User: An arginine on a target helix stands out in the site this nanobody is modelled against. The target is a STAS/SEC14 domain-containing protein from Pseudodesulfovibrio. How do they meet?

Target: MPYTYEVQKTDGYIFLTSSGEIRSEEDLVSLGRSMKDLAARLDCRRFLIDERSVDMKIDPLTLTEFAEGRIDEPRSNMRVAVIYTPENLSRLHWIETFLQNRCIPYRQFSSFEQATQWLMS

Starting nanobody: QVQLVESGGGLVQAGGSLRLSCAASERTLSDYDMGWFRQAPGKEREFVAAILADVNVIDYADSVKGRFTISRDNNKNTISLQMNSLKPEDTAVYYCAASKRGKRVSDPNGYAHWGQGTQVTVSS

Predicted structure:
């Protein structure tokens, strides 16, 4: 099942509802490219991504390399909230710690309300 | 070249509705981000609504949210603006505009193609 998402512009942020499988760096790069394009056209750098229907099949090294690329990219000034299942939140918490230690505005949540509250603060 | 023609303007009582249309001369509007703007006497042109070319994403100005609906009809090569619950402050000349992808859709300076405008007047 390929990784797909639907896009919605809401008050002050861009909402992506994702499904399918993330299997490779190419999936992440493609998502990043789409987010950059949307941010420019909608003049909005706040993103909420609901990944509760996504199966994370990508290995940790590849995910780390992608996260590191976000630090060095000029468009890394995006503010991103991701919603995970509790299982994935626990499993992927190290990504949040990694990015927060580098002052990247990225956080993970299991609740839509908490995610939007932080995203808009 | 893209040429845009608005229609559907007129005089309406407050609380009423109007539907504006914008006909394009090009092959398809799917290649352009499309916007509606308006300009009241003595004011600058302001953003009303936009619809993105490649995704079904719509952005509205706060002042029209819940009252106005933008839509695209690729078969008729038109963009429409349904305006409900009209208020006197909605009185303006309404312009349809088209932009190549990649420009900020709420910024009038990002649009290369403009219609002539259609007058909407909302009386108390």
């Amino acid at each position: 099942m390929p990784y797909t998402y639907e896009v919605q512009k809401t008050d002050g942020y861009i909402f992506l509802t994702s499904s399918g499988e993330i299997r490779s760096e190419e999936d992440l790069v493609s998502l990043g490219r789409s987010m950059k394009d949307l941010a420019a056209r909608l003049d909005c750098r706040r993103f909420l991504i609901d990944e509760r229907s996504v199966d994370m099949k990508i290995d940790p090294l590849t995910l780390t390399e992608f996260a590191e690329g976000r630090i060095d990219e000029p468009r890394s000034n995006m503010r991103v909230a991701v919603i995970y299942t509790p299982e994935n939140l626990s499993r992927l918490h190290w990504i949040e710690t990694f990015l927060q230690n580098r002052c990247i505005p990225y956080r993970q949540f299991s609740s839509f309300e908490q995610a939007t509250q932080w995203l808009m603060s | 070249q893209v040429q845009l023609v608005e229609s559907g303007g007129g005089l309406v009582q407050a609380g009423g509705s109007l539907r504006l249309s914008c006909a394009a001369s090009e092959r398809t509007l799917s290649d352009y981000d499309m916007g509606w703007f308006r300009q009241a006497p003595g004011k600058e042109r302001e953003f009303v609504a936009a619809i993105l070319a490649d995704v079904n994403v719509i952005d509205y100005a706060d002042s029209v949210k819940g009252r106005f609906t933008i839509s695209r009809d690729n078969n008729k090569n038109t963009i429409s603006l349904q305006m409900n619950s009209l208020k006197p402050e909605d009185t303006a000349v309404y312009y349809c505009a088209a932009s190549k992808r990649g420009k900020r859709v709420s910024d009038p300076n990002g649009y290369a193609h403009w219609g002539q405008g259609t007058q909407v007047t909302v009386s108390s």

Advisor: That arginine, R41, forms salt bridges with binder D33 and D54 and touches L52, R101 and V105. Binder D59, K65, R101 and R104 pair with target K9, D11, D37 and D43, respectively. Numbering is sequential along each chain. All structures and binding effects here are computed, not measured.

User: Is the D33Y, D59H, R104K mutant worse at binding than the start?

Advisor: Yes, it is predicted to be far worse. The original side chains, one in each CDR, form salt bridges with target R41, K9 and D43. Removing both acids plausibly hurts, but no reliable pose emerges to show how.

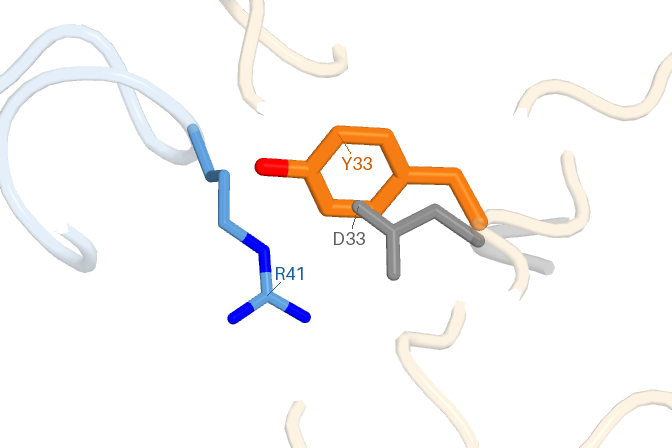
D33Y overlaid on the earlier pose beside target R41, with the old side chain gray, the new orange and the target blue. Here and below, any dashes link polar atoms that lie close in one sampled model; the text follows the consensus of the predictions, so the two can differ.

User: Say we put R104W and V105I into CDR3. Gain, loss or no real change?

Advisor: A large predicted loss. Binder R104 pairs with target D43, while V105 lies against target R41 and hydrogen-bonds to it, backbone to backbone. The mutant cannot be placed confidently; lost charge or added bulk could be responsible.

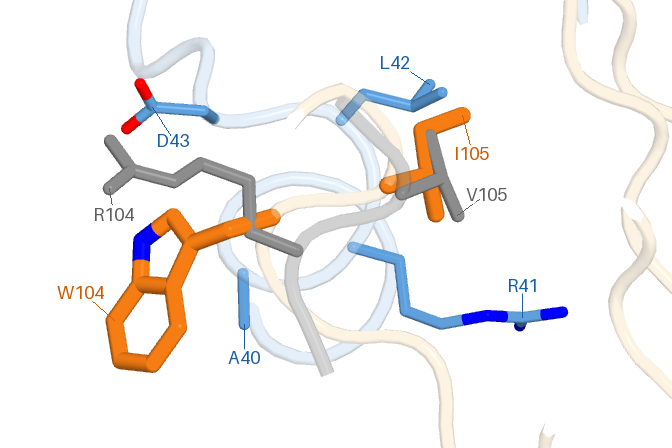
R104W and V105I overlaid on the earlier pose, with target A40, R41, L42 and D43.

User: Would G102S with V105L compromise the binder's hold?

Advisor: Yes, severely, the prediction says. Binder G102 only grazes target A40 and R41, and V105 again changes. With no dependable pose, it is only an inference that CDR3 needs glycine's flexibility or valine's compactness.

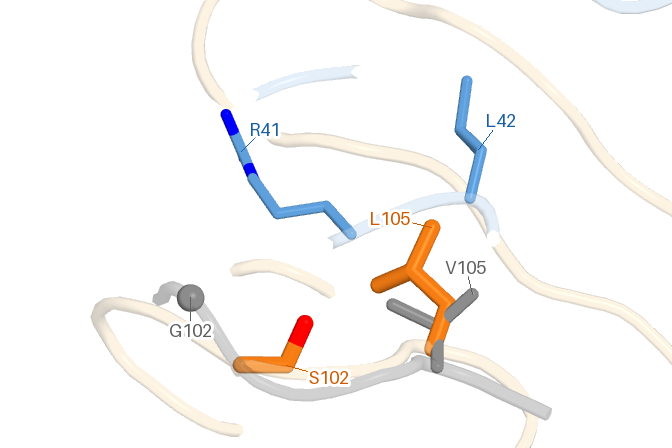
G102S and V105L with target R41 and L42.

User: Does G102A with R104M improve on the start?

Advisor: No, predicted binding declines. Binder A102 just brushes target R41. M104 still rests against target D43 but cannot form arginine's salt bridge, a likely cost that is not separable from the glycine change.

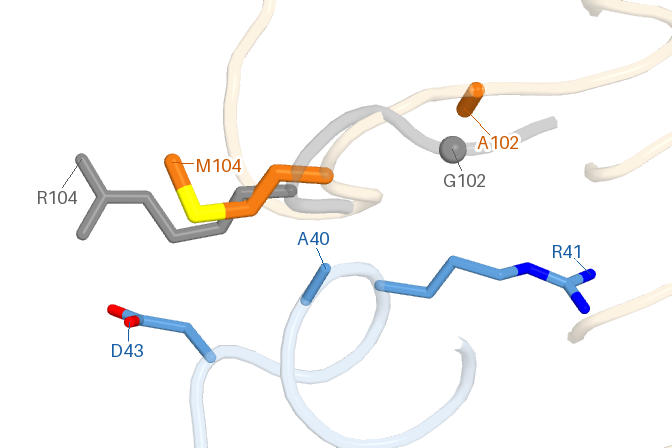
G102A and R104M with target A40, R41 and D43.

User: What happens to binding with I58L and R101P?

Advisor: It is predicted to rise, making this the best design so far. Binder position 58, in CDR2, skims target K9 either way. In CDR3, P101 gives up a salt bridge to target D37 and most contact with R41, but removes a positive charge beside that arginine. The relief may outweigh the loss.

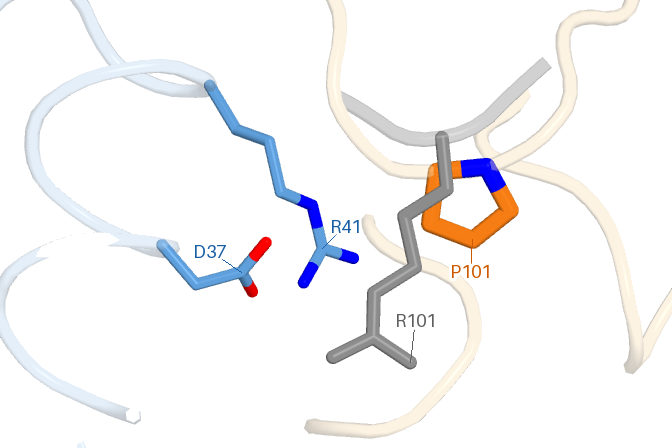
R101P with target D37 and R41.

User: Does adding L58S and K103R tighten or loosen the modelled complex?

Advisor: It tightens it, and both carry forward. Binder position 58 still hardly meets target K9, and 103 stays marginal to A40 and R41. However, binder V55 now nestles against target V7 and L38, and V57 against Q8, suggesting that CDR2 settles more closely.

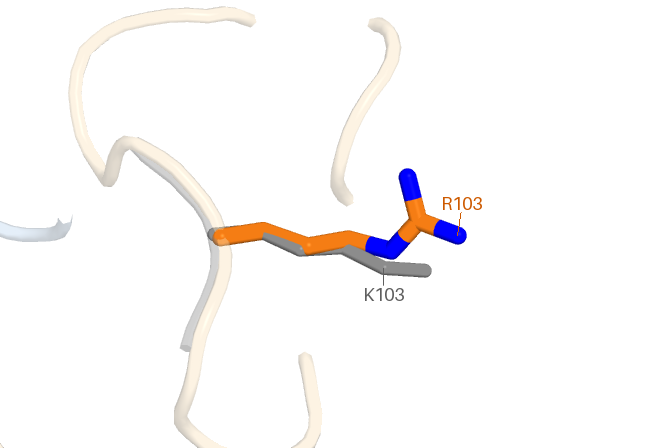
K103R, with no target residue close enough to draw.

User: Is the D54G, S99I, G110N mutant worse than the best design so far?

Advisor: No, it is predicted to be better, and all three are kept. Binder D54 bridges to target R41 but sits near the like-charged D37. Glycine drops both interactions, and neighbouring A53 gains a backbone hydrogen bond to R41, perhaps through added loop freedom. CDR3 positions 99 and 110 make no lasting target contact before or after, though they could contribute indirectly.

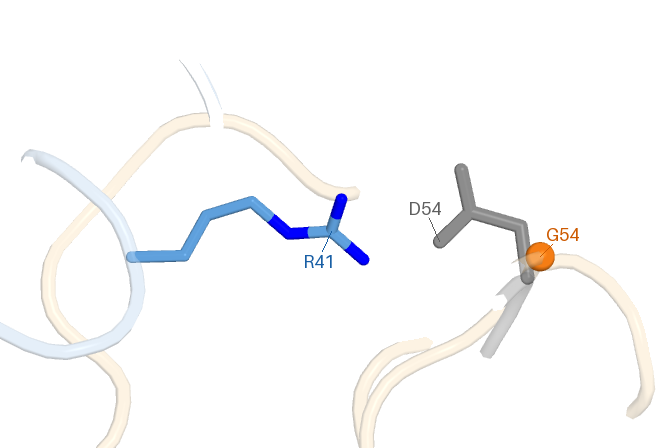
D54G with target R41.

User: Say we add L52I and D59P in CDR2. Gain, loss or neither?

Advisor: A large computed loss. Binder I52 keeps leucine's contact with target L42 but loses R41. P59 touches L42 instead of pairing with target K9. Nonpolar contact there seems a poor substitute for the salt bridge.

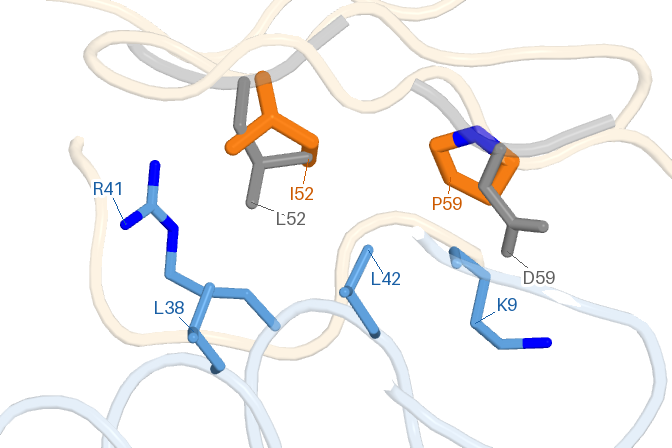
L52I and D59P with target K9, L38, R41 and L42.

User: Would S58T with R104Y compromise the hold?

Advisor: Yes, it is expected to weaken greatly. Binder position 58 remains peripheral to target K9. Y104 contacts target L42 and D43 and bonds to A40 through the backbone, but the salt bridge disappears. Binder V55 also loses target V7, and V57 loses Q8 and K9, so the damage appears to extend across the site.

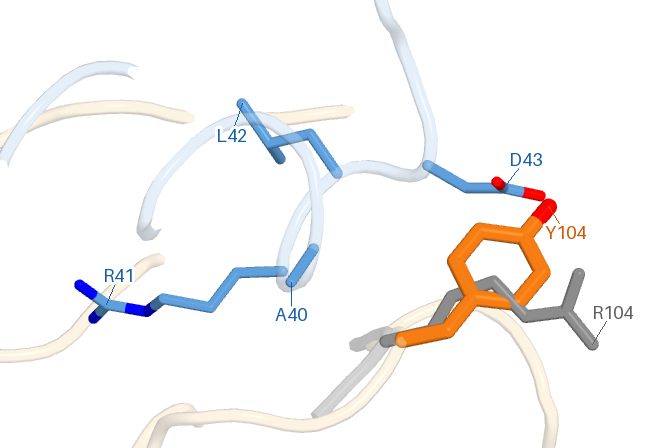
R104Y with target A40, R41, L42 and D43.

User: Does I99L with R103K improve on the best design so far?

Advisor: No, predicted binding is on a par, so neither is kept. Binder position 99 stays off the target, and 103 only skirts target A40 and R41. Both swaps conserve chemistry away from the main contacts.

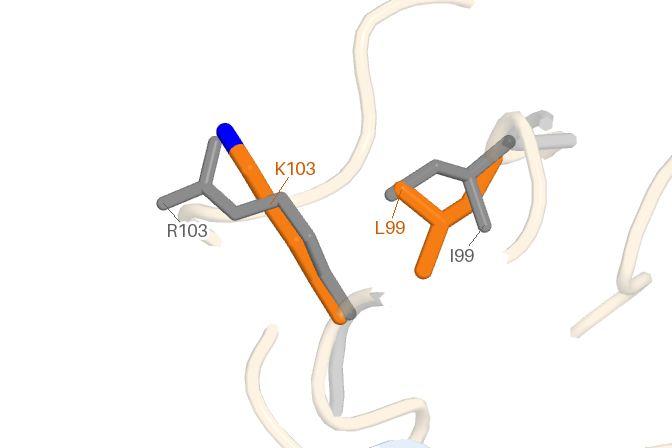
I99L and R103K, with no target residue close enough to draw.

User: What happens with A53D and P101Y?

Advisor: Predicted binding goes down. Binder position 53 keeps its backbone hydrogen bond to target R41. P101 now lies against R41 in the best design so far, and tyrosine does too. Binder D59 even gains contact with target L42, so the contacts do not explain the decline.

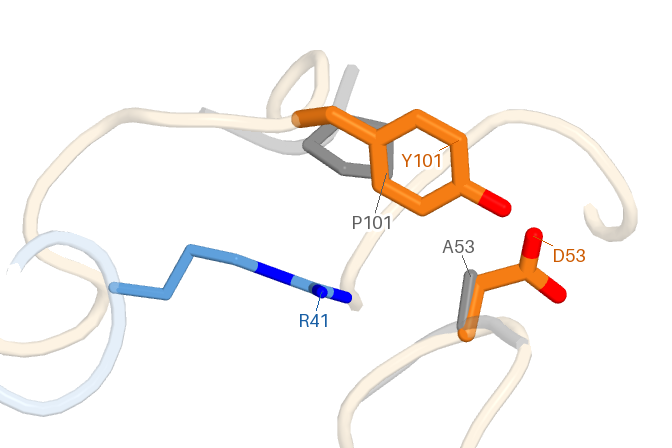
A53D and P101Y with target R41.

User: Do D33W and V55R tighten or loosen the modelled complex?

Advisor: They loosen it greatly, leaving no trustworthy pose. Tryptophan removes the CDR1 acid paired with target R41, while arginine puts a long, charged side chain where binder V55 meets hydrophobic target V7. Either could be damaging.

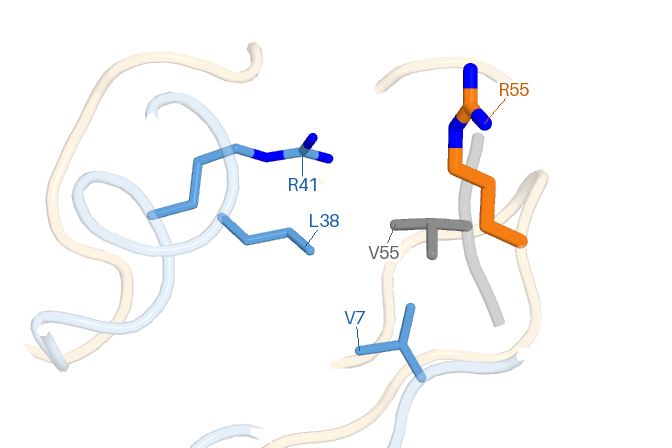
V55R overlaid on the earlier pose, with target V7, L38 and R41.

User: Is the A53K, D59S, G102Q mutant worse than the best design so far?

Advisor: Yes, far worse in the prediction. Binder K53 retains the backbone bond to target R41, and Q102, like glycine, makes only glancing contact. S59 loses the salt bridge to target K9, while binder V55 and V57 lose contacts along target V7, Q8 and K9. Release of that strand may explain the drop.

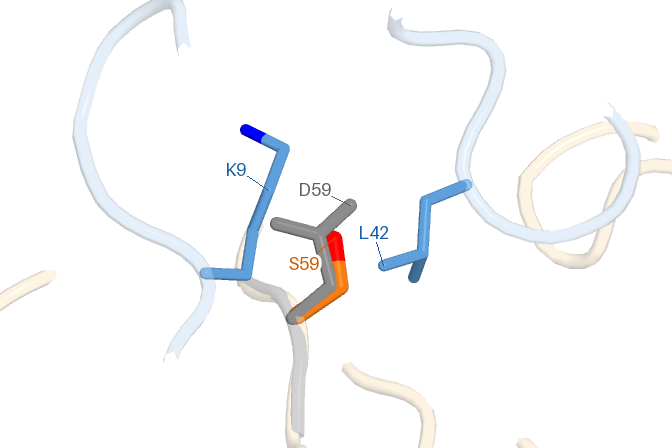
D59S with target K9 and L42.

User: Say we introduce D59L and P101E. Gain, loss or no real change?

Advisor: A predicted loss. Binder L59 cannot pair with target K9, and V57 loses K9 too. E101 might be expected to attract target R41, yet makes no stable contact where proline does. A new backbone bond from binder R104 to target A40, and binder D62 moving clear of target D11, apparently cannot compensate.

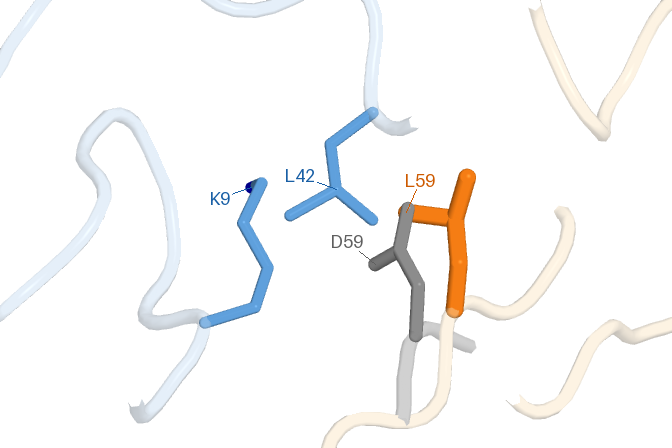
D59L with target K9 and L42.

User: Would V55L with R104F compromise the hold?

Advisor: Yes, the modelled hold weakens. Binder L55 meets target L38 instead of V7, and V57 slips from target Q8 and K9. F104 lies against target L42 and D43 but offers that acid no countercharge. Both changes may contribute.

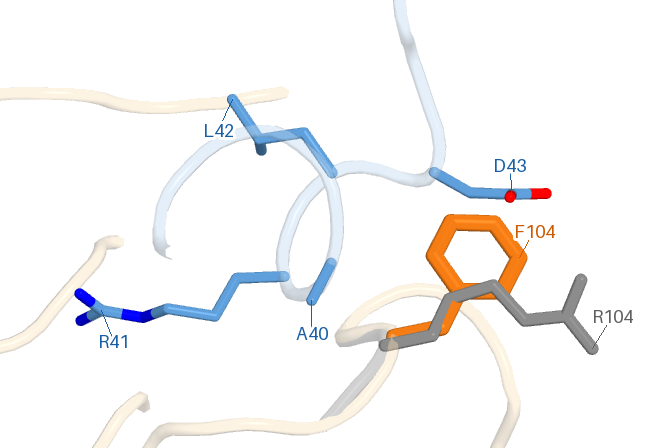
R104F with target A40, R41, L42 and D43.

User: Does the V55P, D59Q, R104N mutant improve binding?

Advisor: No, computed binding declines. Binder P55 only brushes target V7, L38 and R41, and Q59 trades target K9 for L42. N104 touches target D43 and gains a backbone bond with A40. These neutral amides probably cannot make up for the lost salt bridges.

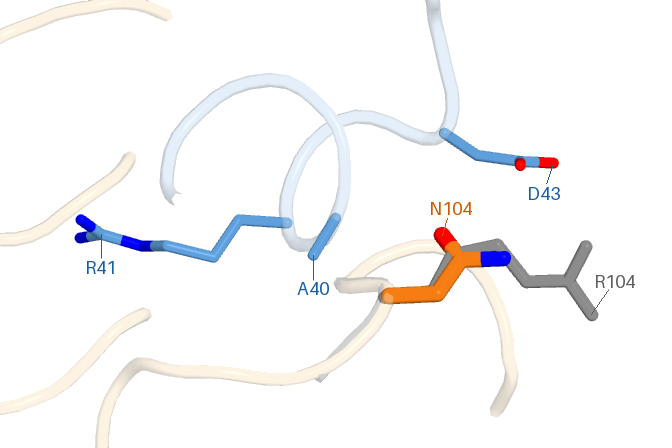
R104N with target A40, R41 and D43.

User: Which design comes out best overall?

Advisor: The one carrying D54G, I58S, S99I, R101P, K103R and G110N. It has a confidently modelled interface and is predicted to bind far better than the start.

Final nanobody: QVQLVESGGGLVQAGGSLRLSCAASERTLSDYDMGWFRQAPGKEREFVAAILAGVNVSDYADSVKGRFTISRDNNKNTISLQMNSLKPEDTAVYYCAAIKPGRRVSDPNNYAHWGQGTQVTVSS

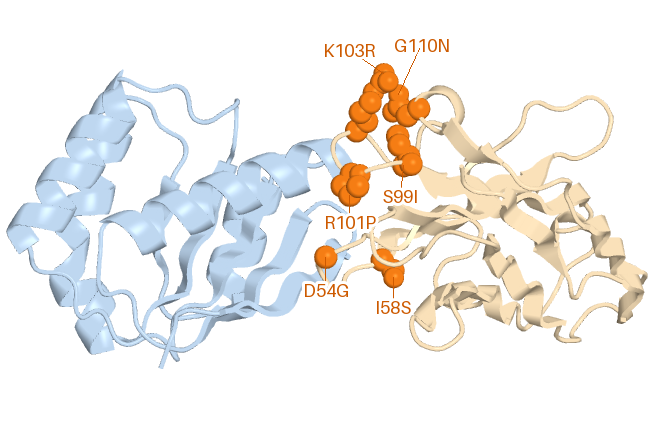
The final complex, target pale blue and binder pale orange, with side chains that differ from the start as orange spheres.

User: What does this target want from a binder?

Advisor: The predictions favor surrounding target R41 with an acid at binder position 33, nonpolar contact from L52, P101 and V105, and backbone hydrogen bonds from A53 and V105. They favor compact valines at binder 55 and 57 along the target strand from V7 to K9. Complementary charges complete the interface: binder D59 for target K9, R104 for D43, and the unvaried framework K65 for D11.

Every mutant replacing binder D33, D59 or R104 fares worse, as does every one altering V55, G102 or V105, though none isolates a single mutation. The predictions thus argue against neutralizing those charges or adding bulk at those small residues. They also favor designs without binder D54 and R101, whose salt bridges each come with a like-charged target neighbour.